The target is a histidine phosphotransferase from Desulfuromonadia.

Target sequence: MDQTKQKRHTVSIDPELMDIVPTFLEYRWQDVASLQDALAHEDPCLIRKIAHNLRGAGKSFGFGAVTGIGMRLERAALTGNWSRISKFIDLLIEYLERVQPVSGR

Starting nanobody, numbered sequentially along its chain: ELQLVESGGGLVQAGGSLTVSCAASGRTSSIYLMGWSRQAPGKERELVAVITSAGVKYYADTVKGRFTISRDNAKNTLYLQMNSLKPEDTAMYYCAARGSSYDARAYWGQGTQVTVSG

All structures and binding effects described here are predicted by computation, and none is measured in a laboratory.

## Trial 1: S101->E

Q: The binder's S101, in CDR3, only grazes target K59 and G62. What does S101->E do, with a lysine so near?

A: Computed binding goes down, so the starting design remains the current lead. The variant has no reliable pose, and the contacts do not explain the loss. A nearby opposite charge is no guarantee of a useful salt bridge.

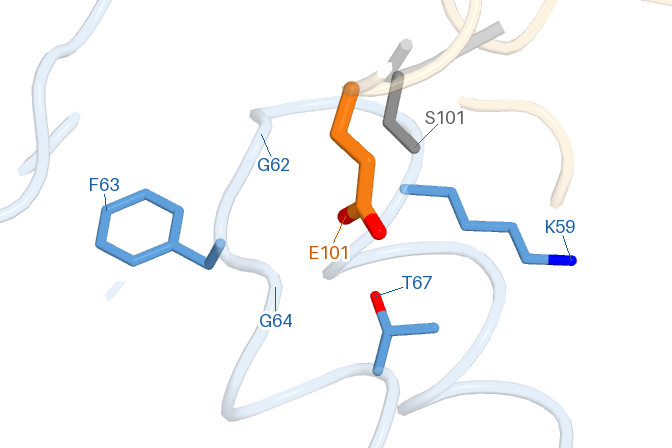
S101->E, with the old side chain in gray, the new one in orange, and target K59, G62, F63, G64 and T67 in blue. Here and below, any dashes link polar atoms that lie close in one sampled model; the text counts only contacts that most of the models share.

## Trial 2: K57->I

Q: In CDR2, K57 makes only marginal contact with target Y27. How does K57->I compare with the current lead?

A: It scores far below and is set aside. Its placement is uncertain, and so faint a contact hardly accounts for the drop. Perhaps a branched, nonpolar side chain disturbs the loop next to the binder's Y58.

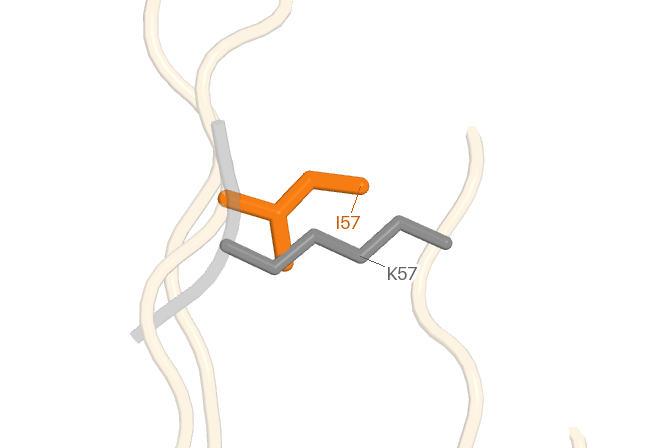
K57->I, with no target residue close enough to be drawn.

## Trial 3: Y59->E

Q: The binder's Y59, also in CDR2, just brushes target I20. What follows from Y59->E, which trades a ring for an acid?

A: Predicted affinity decreases, and the tyrosine stays. No dependable pose emerges. The ring may help support CDR2, or the added charge may be unwelcome near a nonpolar part of the target.

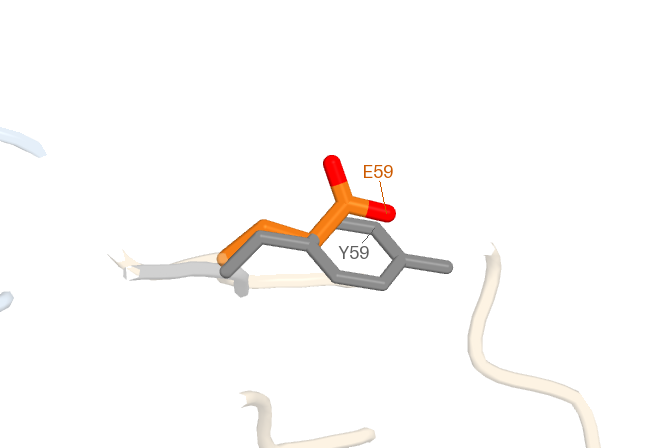
Y59->E, with no target residue within drawing range.

## Trial 4: Y32->F/Y58->F

Q: Y32 in CDR1 rests on target K59 and S60, with a hydrogen bond to K59 and a backbone hydrogen bond to S60. Y58 in CDR2 lies against target I20, T23, F24, Y27 and F61. What happens when Y32->F/Y58->F removes both hydroxyls?

A: The modelled interaction gets much weaker, and both tyrosines are kept. The new contacts cannot be read with confidence. Since the rings remain, at least one hydroxyl probably matters, but the pair cannot tell us which.

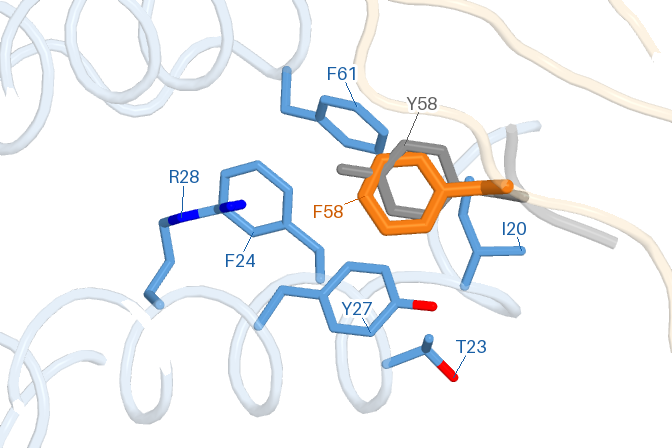
Y58->F among target I20, T23, F24, Y27, R28 and F61.

## Trial 5: V50->M/S101->E

Q: V50 in CDR2 sits at the fringe of target L17, I20 and F61, while the binder's S101 skims target K59 and G62. Where does V50->M/S101->E land?

A: It scores far below the current lead and is dropped, with no trustworthy pose. S101->E alone costs less, which suggests that methionine adds a penalty, possibly by crowding the interface.

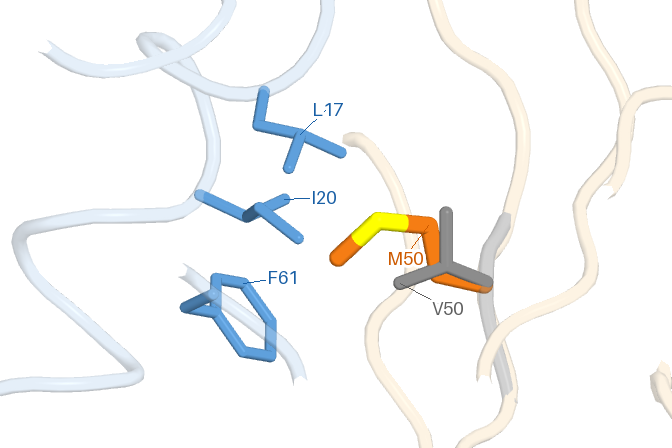
V50->M laid onto the earlier design's pose, beside target L17, I20 and F61.

## Trial 6: S101->Y

Q: Consider the binder's S101 again, lightly touching target K59 and G62. What does an aromatic replacement, S101->Y, do?

A: Computed binding goes up, and this variant becomes the current lead. Y101 settles against target G62. Glycine leaves its backbone exposed, so the ring plausibly finds a flat resting place that serine scarcely reaches and charged glutamate suits poorly.

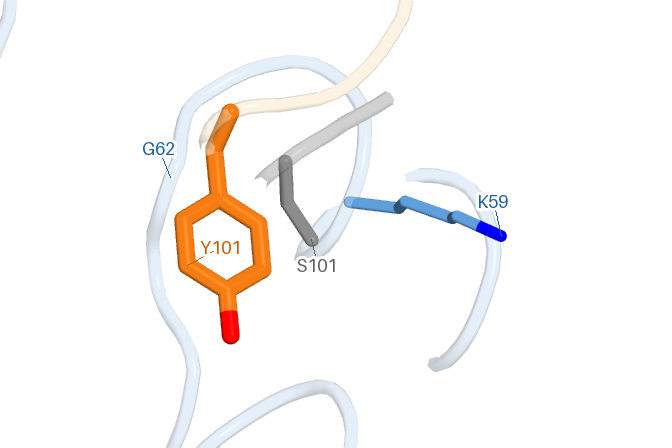
S101->Y beside target K59 and G62.

## Trial 7: Y32->T

Q: The binder's Y32 lies against target K59 and S60 and hydrogen bonds to both. Y32->T keeps a hydroxyl but removes the ring. What is the effect?

A: Predicted affinity decreases sharply, so Y32 stays. The variant cannot be placed reliably. Threonine is probably too short to cover the lysine's hydrocarbon stem or put its hydroxyl where tyrosine does.

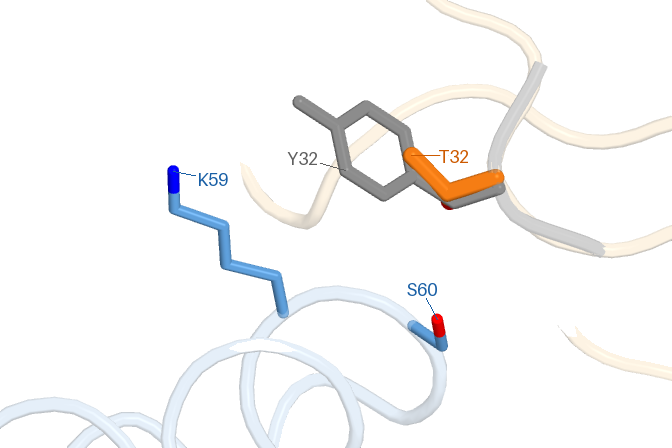
Y32->T beside target K59 and S60.

## Trial 8: Y58->I

Q: The binder's Y58 covers a largely nonpolar patch formed by target I20, T23, F24, Y27 and F61. How does the nonpolar replacement Y58->I fare?

A: Computed binding goes down steeply, leaving the current lead unchanged. With no convincing pose, we can only infer that a short, branched side chain cannot match a broad ring against the target's aromatic residues.

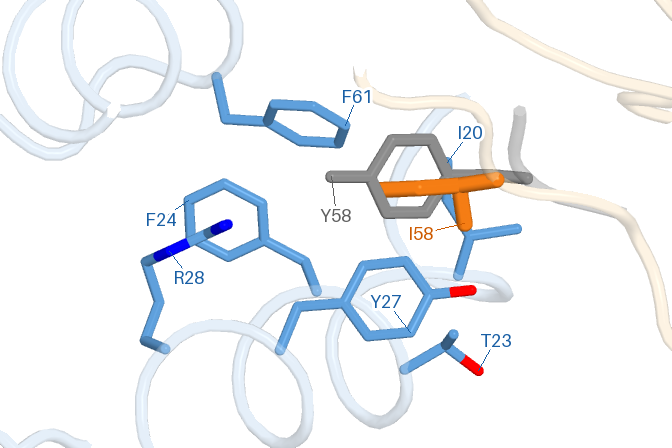
Y58->I among target I20, T23, F24, Y27, R28 and F61.

## Trial 9: Y58->L

Q: Leucine branches farther from the backbone than isoleucine. What does Y58->L do where the binder's tyrosine meets that same patch around target F24?

A: The modelled interaction gets far weaker than the current lead's, and Y58 is retained. The geometry is again unresolved. Two aliphatic shapes fare alike, which points to the missing ring and hydroxyl more than to branching.

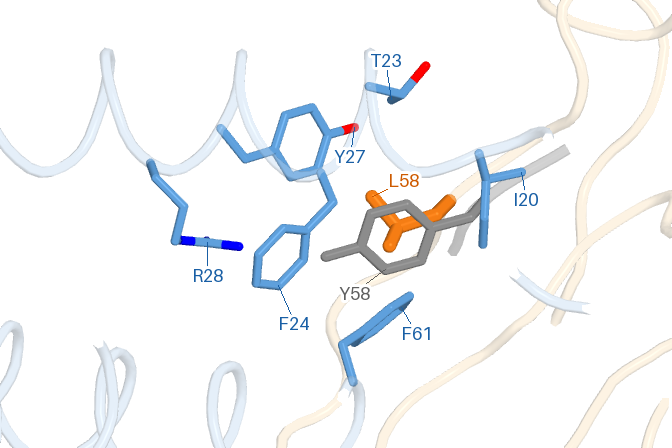
Y58->L among target I20, T23, F24, Y27, R28 and F61.

## Trial 10: Y32->N/R98->W

Q: R98 in CDR3 forms a salt bridge with target D14 and leans on target L17, while the binder's Y32 engages target K59 and S60. What comes of Y32->N/R98->W?

A: Predicted affinity decreases greatly, and neither replacement is kept. No firm pose is available, but tryptophan cannot form the salt bridge and asparagine lacks tyrosine's broad surface. Either change, or both, could be responsible.

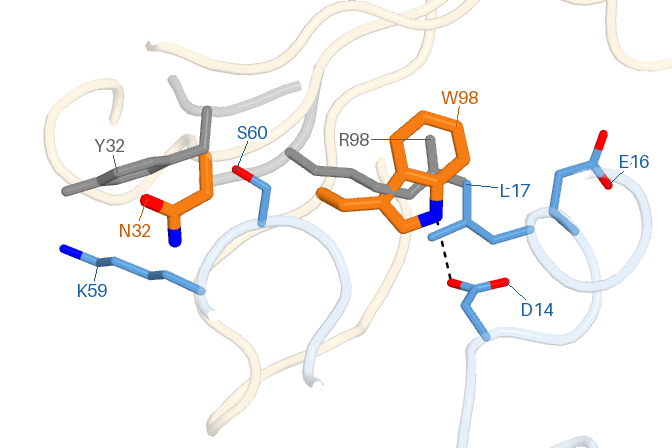
Y32->N/R98->W with target D14, E16, L17, K59 and S60.

## Trial 11: Y58->R

Q: Arginine can stack on aromatic rings, and the binder's Y58 has target F24, Y27 and F61 among its neighbours. How does Y58->R score?

A: It scores far below the current lead and is discarded. Its contacts remain uncertain. A likely reason is that stripping water from a charged group costs more than this mostly nonpolar patch repays.

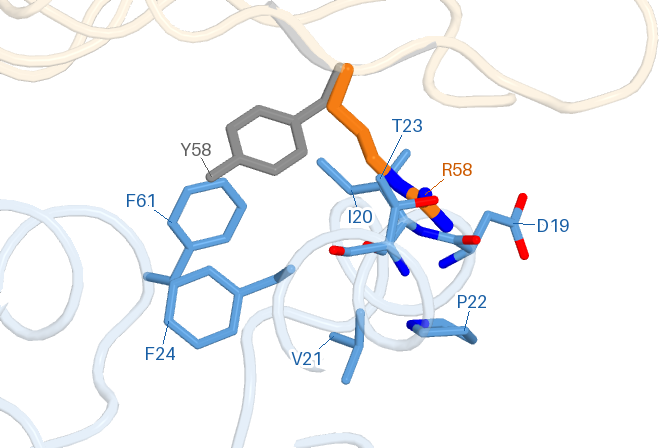
Y58->R laid onto the earlier design's pose, near target residues including I20, T23, F24 and F61.

## Trial 12: Y32->Q/T52->L

Q: T52 in CDR2 scarcely reaches target S60 and F61, whereas the binder's Y32 sits against target K59 and S60. What does Y32->Q/T52->L do?

A: Computed binding goes down a long way, and the pair is dropped without a credible pose. Given Y32->T, losing the tyrosine may be enough to explain this, so leucine's own effect stays unknown.

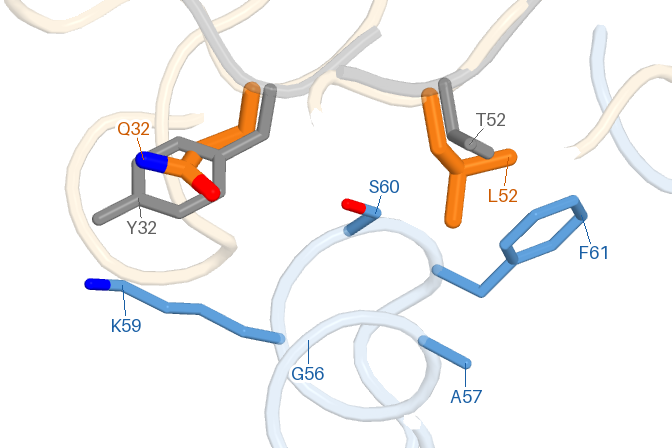
Y32->Q/T52->L with target G56, A57, K59, S60 and F61.

## Trial 13: Y58->F/R98->Y

Q: The binder's Y58 occupies the patch around target F24, and its R98 pairs with target D14 while touching L17. What happens with Y58->F/R98->Y?

A: The modelled interaction gets much weaker, and the current lead stands. The variant has no well-defined placement. It gives up a hydroxyl and a salt-bridging charge together, so their costs cannot be separated.

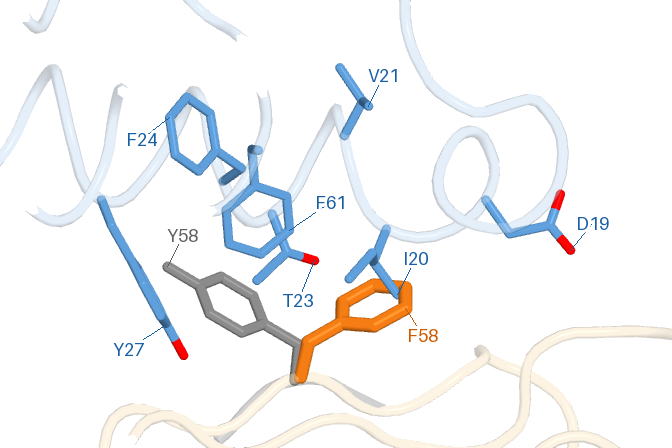
Y58->F laid onto the earlier design's pose, near target residues including I20, T23, F24, Y27 and F61.

## Trial 14: L33->Y

Q: In the current lead, L33 of CDR1 nestles against target L17 and F61. What is the effect of enlarging it with L33->Y?

A: Predicted affinity decreases markedly, so leucine stays. The new contacts are unclear. Leucine seems to fit a confined, oily space where tyrosine's bulk or polar tip would be hard to accommodate.

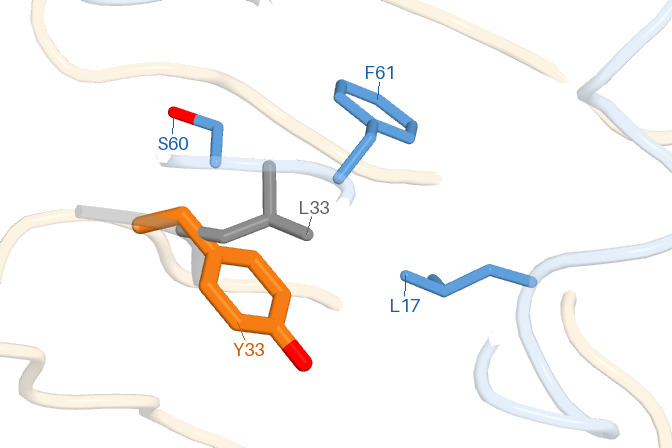
L33->Y laid onto the earlier design's pose, beside target L17, S60 and F61.

## Trial 15: Y32->W/Y58->I

Q: The binder's Y32 meets target K59 and S60, and its Y58 meets the patch around target F24. How does Y32->W/Y58->I fare, enlarging one ring and removing the other?

A: It scores far below the current lead and is not kept. No reliable pose results. Y58->I is very costly alone, so we learn only that tryptophan does not rescue it.

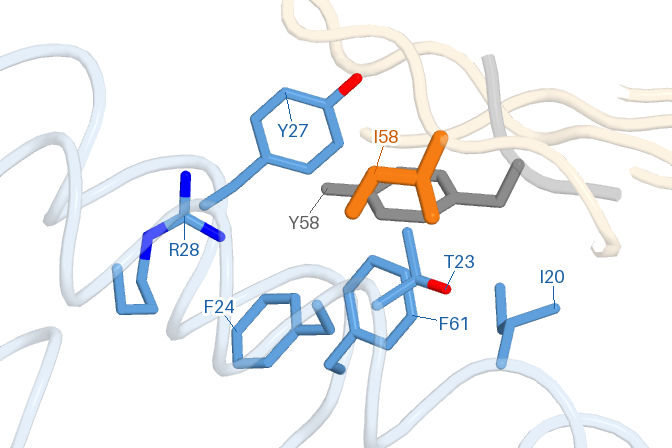
Y58->I with target I20, T23, F24, Y27, R28 and F61.

## Trial 16: Y58->F/Y59->V

Q: In CDR2, Y58 spreads across target I20 and the nearby aromatic residues, while the binder's Y59 only grazes that isoleucine. What follows from Y58->F/Y59->V?

A: Computed binding goes down heavily, and both tyrosines remain. The binding geometry is uncertain. All three pairs containing Y58->F lose badly, hinting that its hydroxyl matters, although none isolates that replacement.

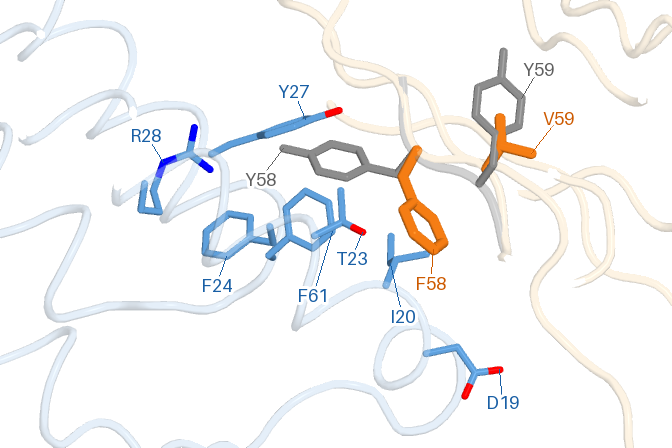
Y58->F/Y59->V laid onto the earlier design's pose, near target residues including I20, F24, Y27 and F61.

## Trial 17: T52->E

Q: The binder's T52 makes only glancing contact with target S60 and F61. What does T52->E do with its longer, acidic side chain?

A: Predicted affinity increases, and E52 joins Y101 in the current lead. The glutamate lies against target A57 and S60. No salt bridge appears, so the gain probably comes from reaching these small helix residues more than from charge pairing.

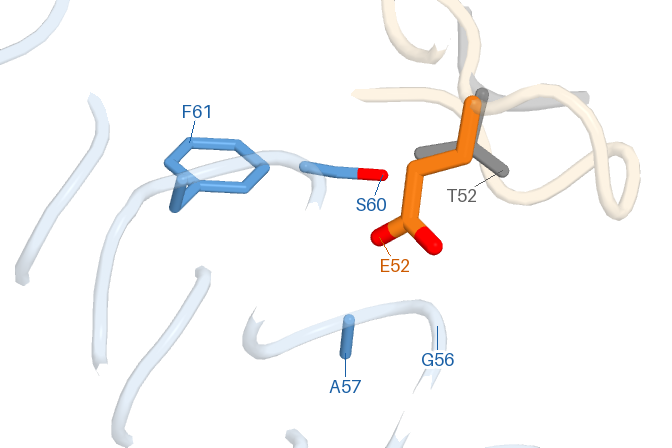
T52->E beside target G56, A57, S60 and F61.

## Trial 18: Y101->T/Y102->G

Q: In CDR3, Y101 rests on target G62, while the binder's Y102 has no lasting target contact. What happens when Y101->T/Y102->G removes both rings?

A: The modelled interaction gets stronger, and both replacements enter the current lead. Neither new residue touches the target consistently, but the binder's L33 regains a contact with target S60 seen in the starting design. A less bulky, more flexible loop may let the binder seat better, outweighing the lost G62 contact. Neither replacement can be credited alone.

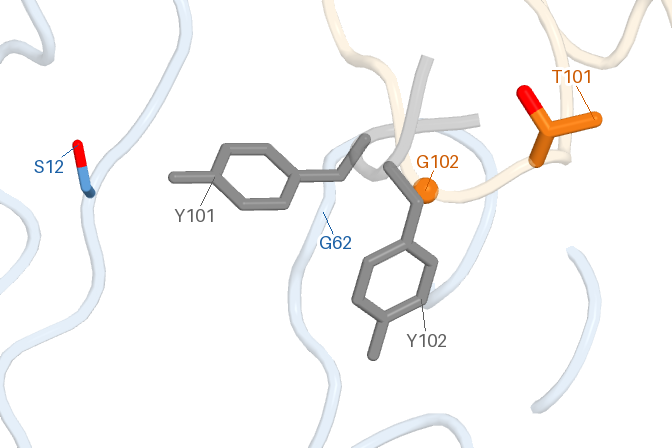
Y101->T/Y102->G with target S12 and G62.

## Trial 19: V50->K

Q: The binder's V50 lies just within reach of target L17, I20 and F61. How does V50->K compare with the current lead?

A: It scores far below, and valine stays. No dependable pose is found. Together with the earlier methionine variant, this suggests little room for a long side chain, and lysine also brings a charge into nonpolar surroundings.

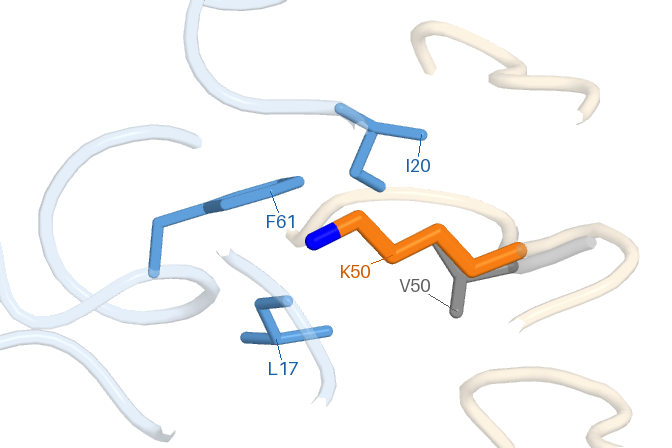
V50->K laid onto the earlier design's pose, beside target L17, I20 and F61.

## What the predictions favor

The best design overall carries T52->E/S101->T/Y102->G. Its predicted affinity is far above that of the starting design, and its interface is modelled with confidence.

Final sequence: ELQLVESGGGLVQAGGSLTVSCAASGRTSSIYLMGWSRQAPGKERELVAVIESAGVKYYADTVKGRFTISRDNAKNTLYLQMNSLKPEDTAMYYCAARGSTGDARAYWGQGTQVTVSG

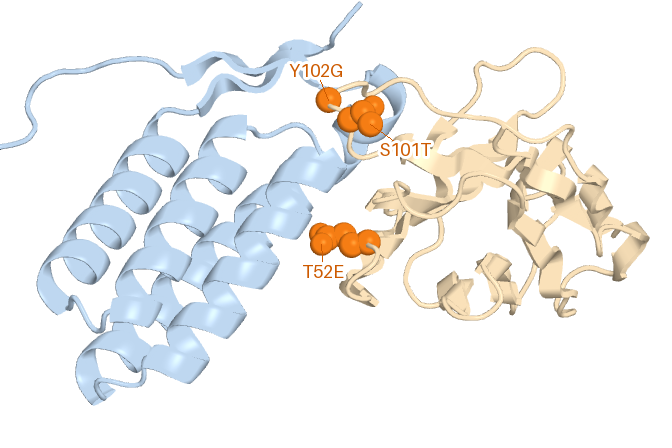
The final complex, with the target pale blue, the binder pale orange, and side chains that differ from the start as orange spheres.

The predictions favor a binder that covers the target's nonpolar helical surface with closely fitting side chains. Binder position 58 favors tyrosine against target I20, T23, F24, Y27 and F61, flanked by the binder's L47 and V56. Position 33 favors leucine against target L17, S60 and F61. Position 32 favors tyrosine against target K59 and S60, where the final model keeps the backbone hydrogen bond to S60 but no longer shows the bond to K59.

Positive binder residues meet the target's acids: R98 pairs with D14, and R45 with E16. The binder's S37 and W108 also contact target E16. These roles rest mainly on the modelled structure, since no trial isolates them.

The predictions also favor glutamate's reach at binder position 52, a compact valine at 50, and threonine with glycine at 101 and 102. They argue against replacing Y32 or Y58, adding bulk at 33 or 50, or placing glutamate at 59 or 101. Even a residue with little target contact, such as the binder's K57, can be costly to replace.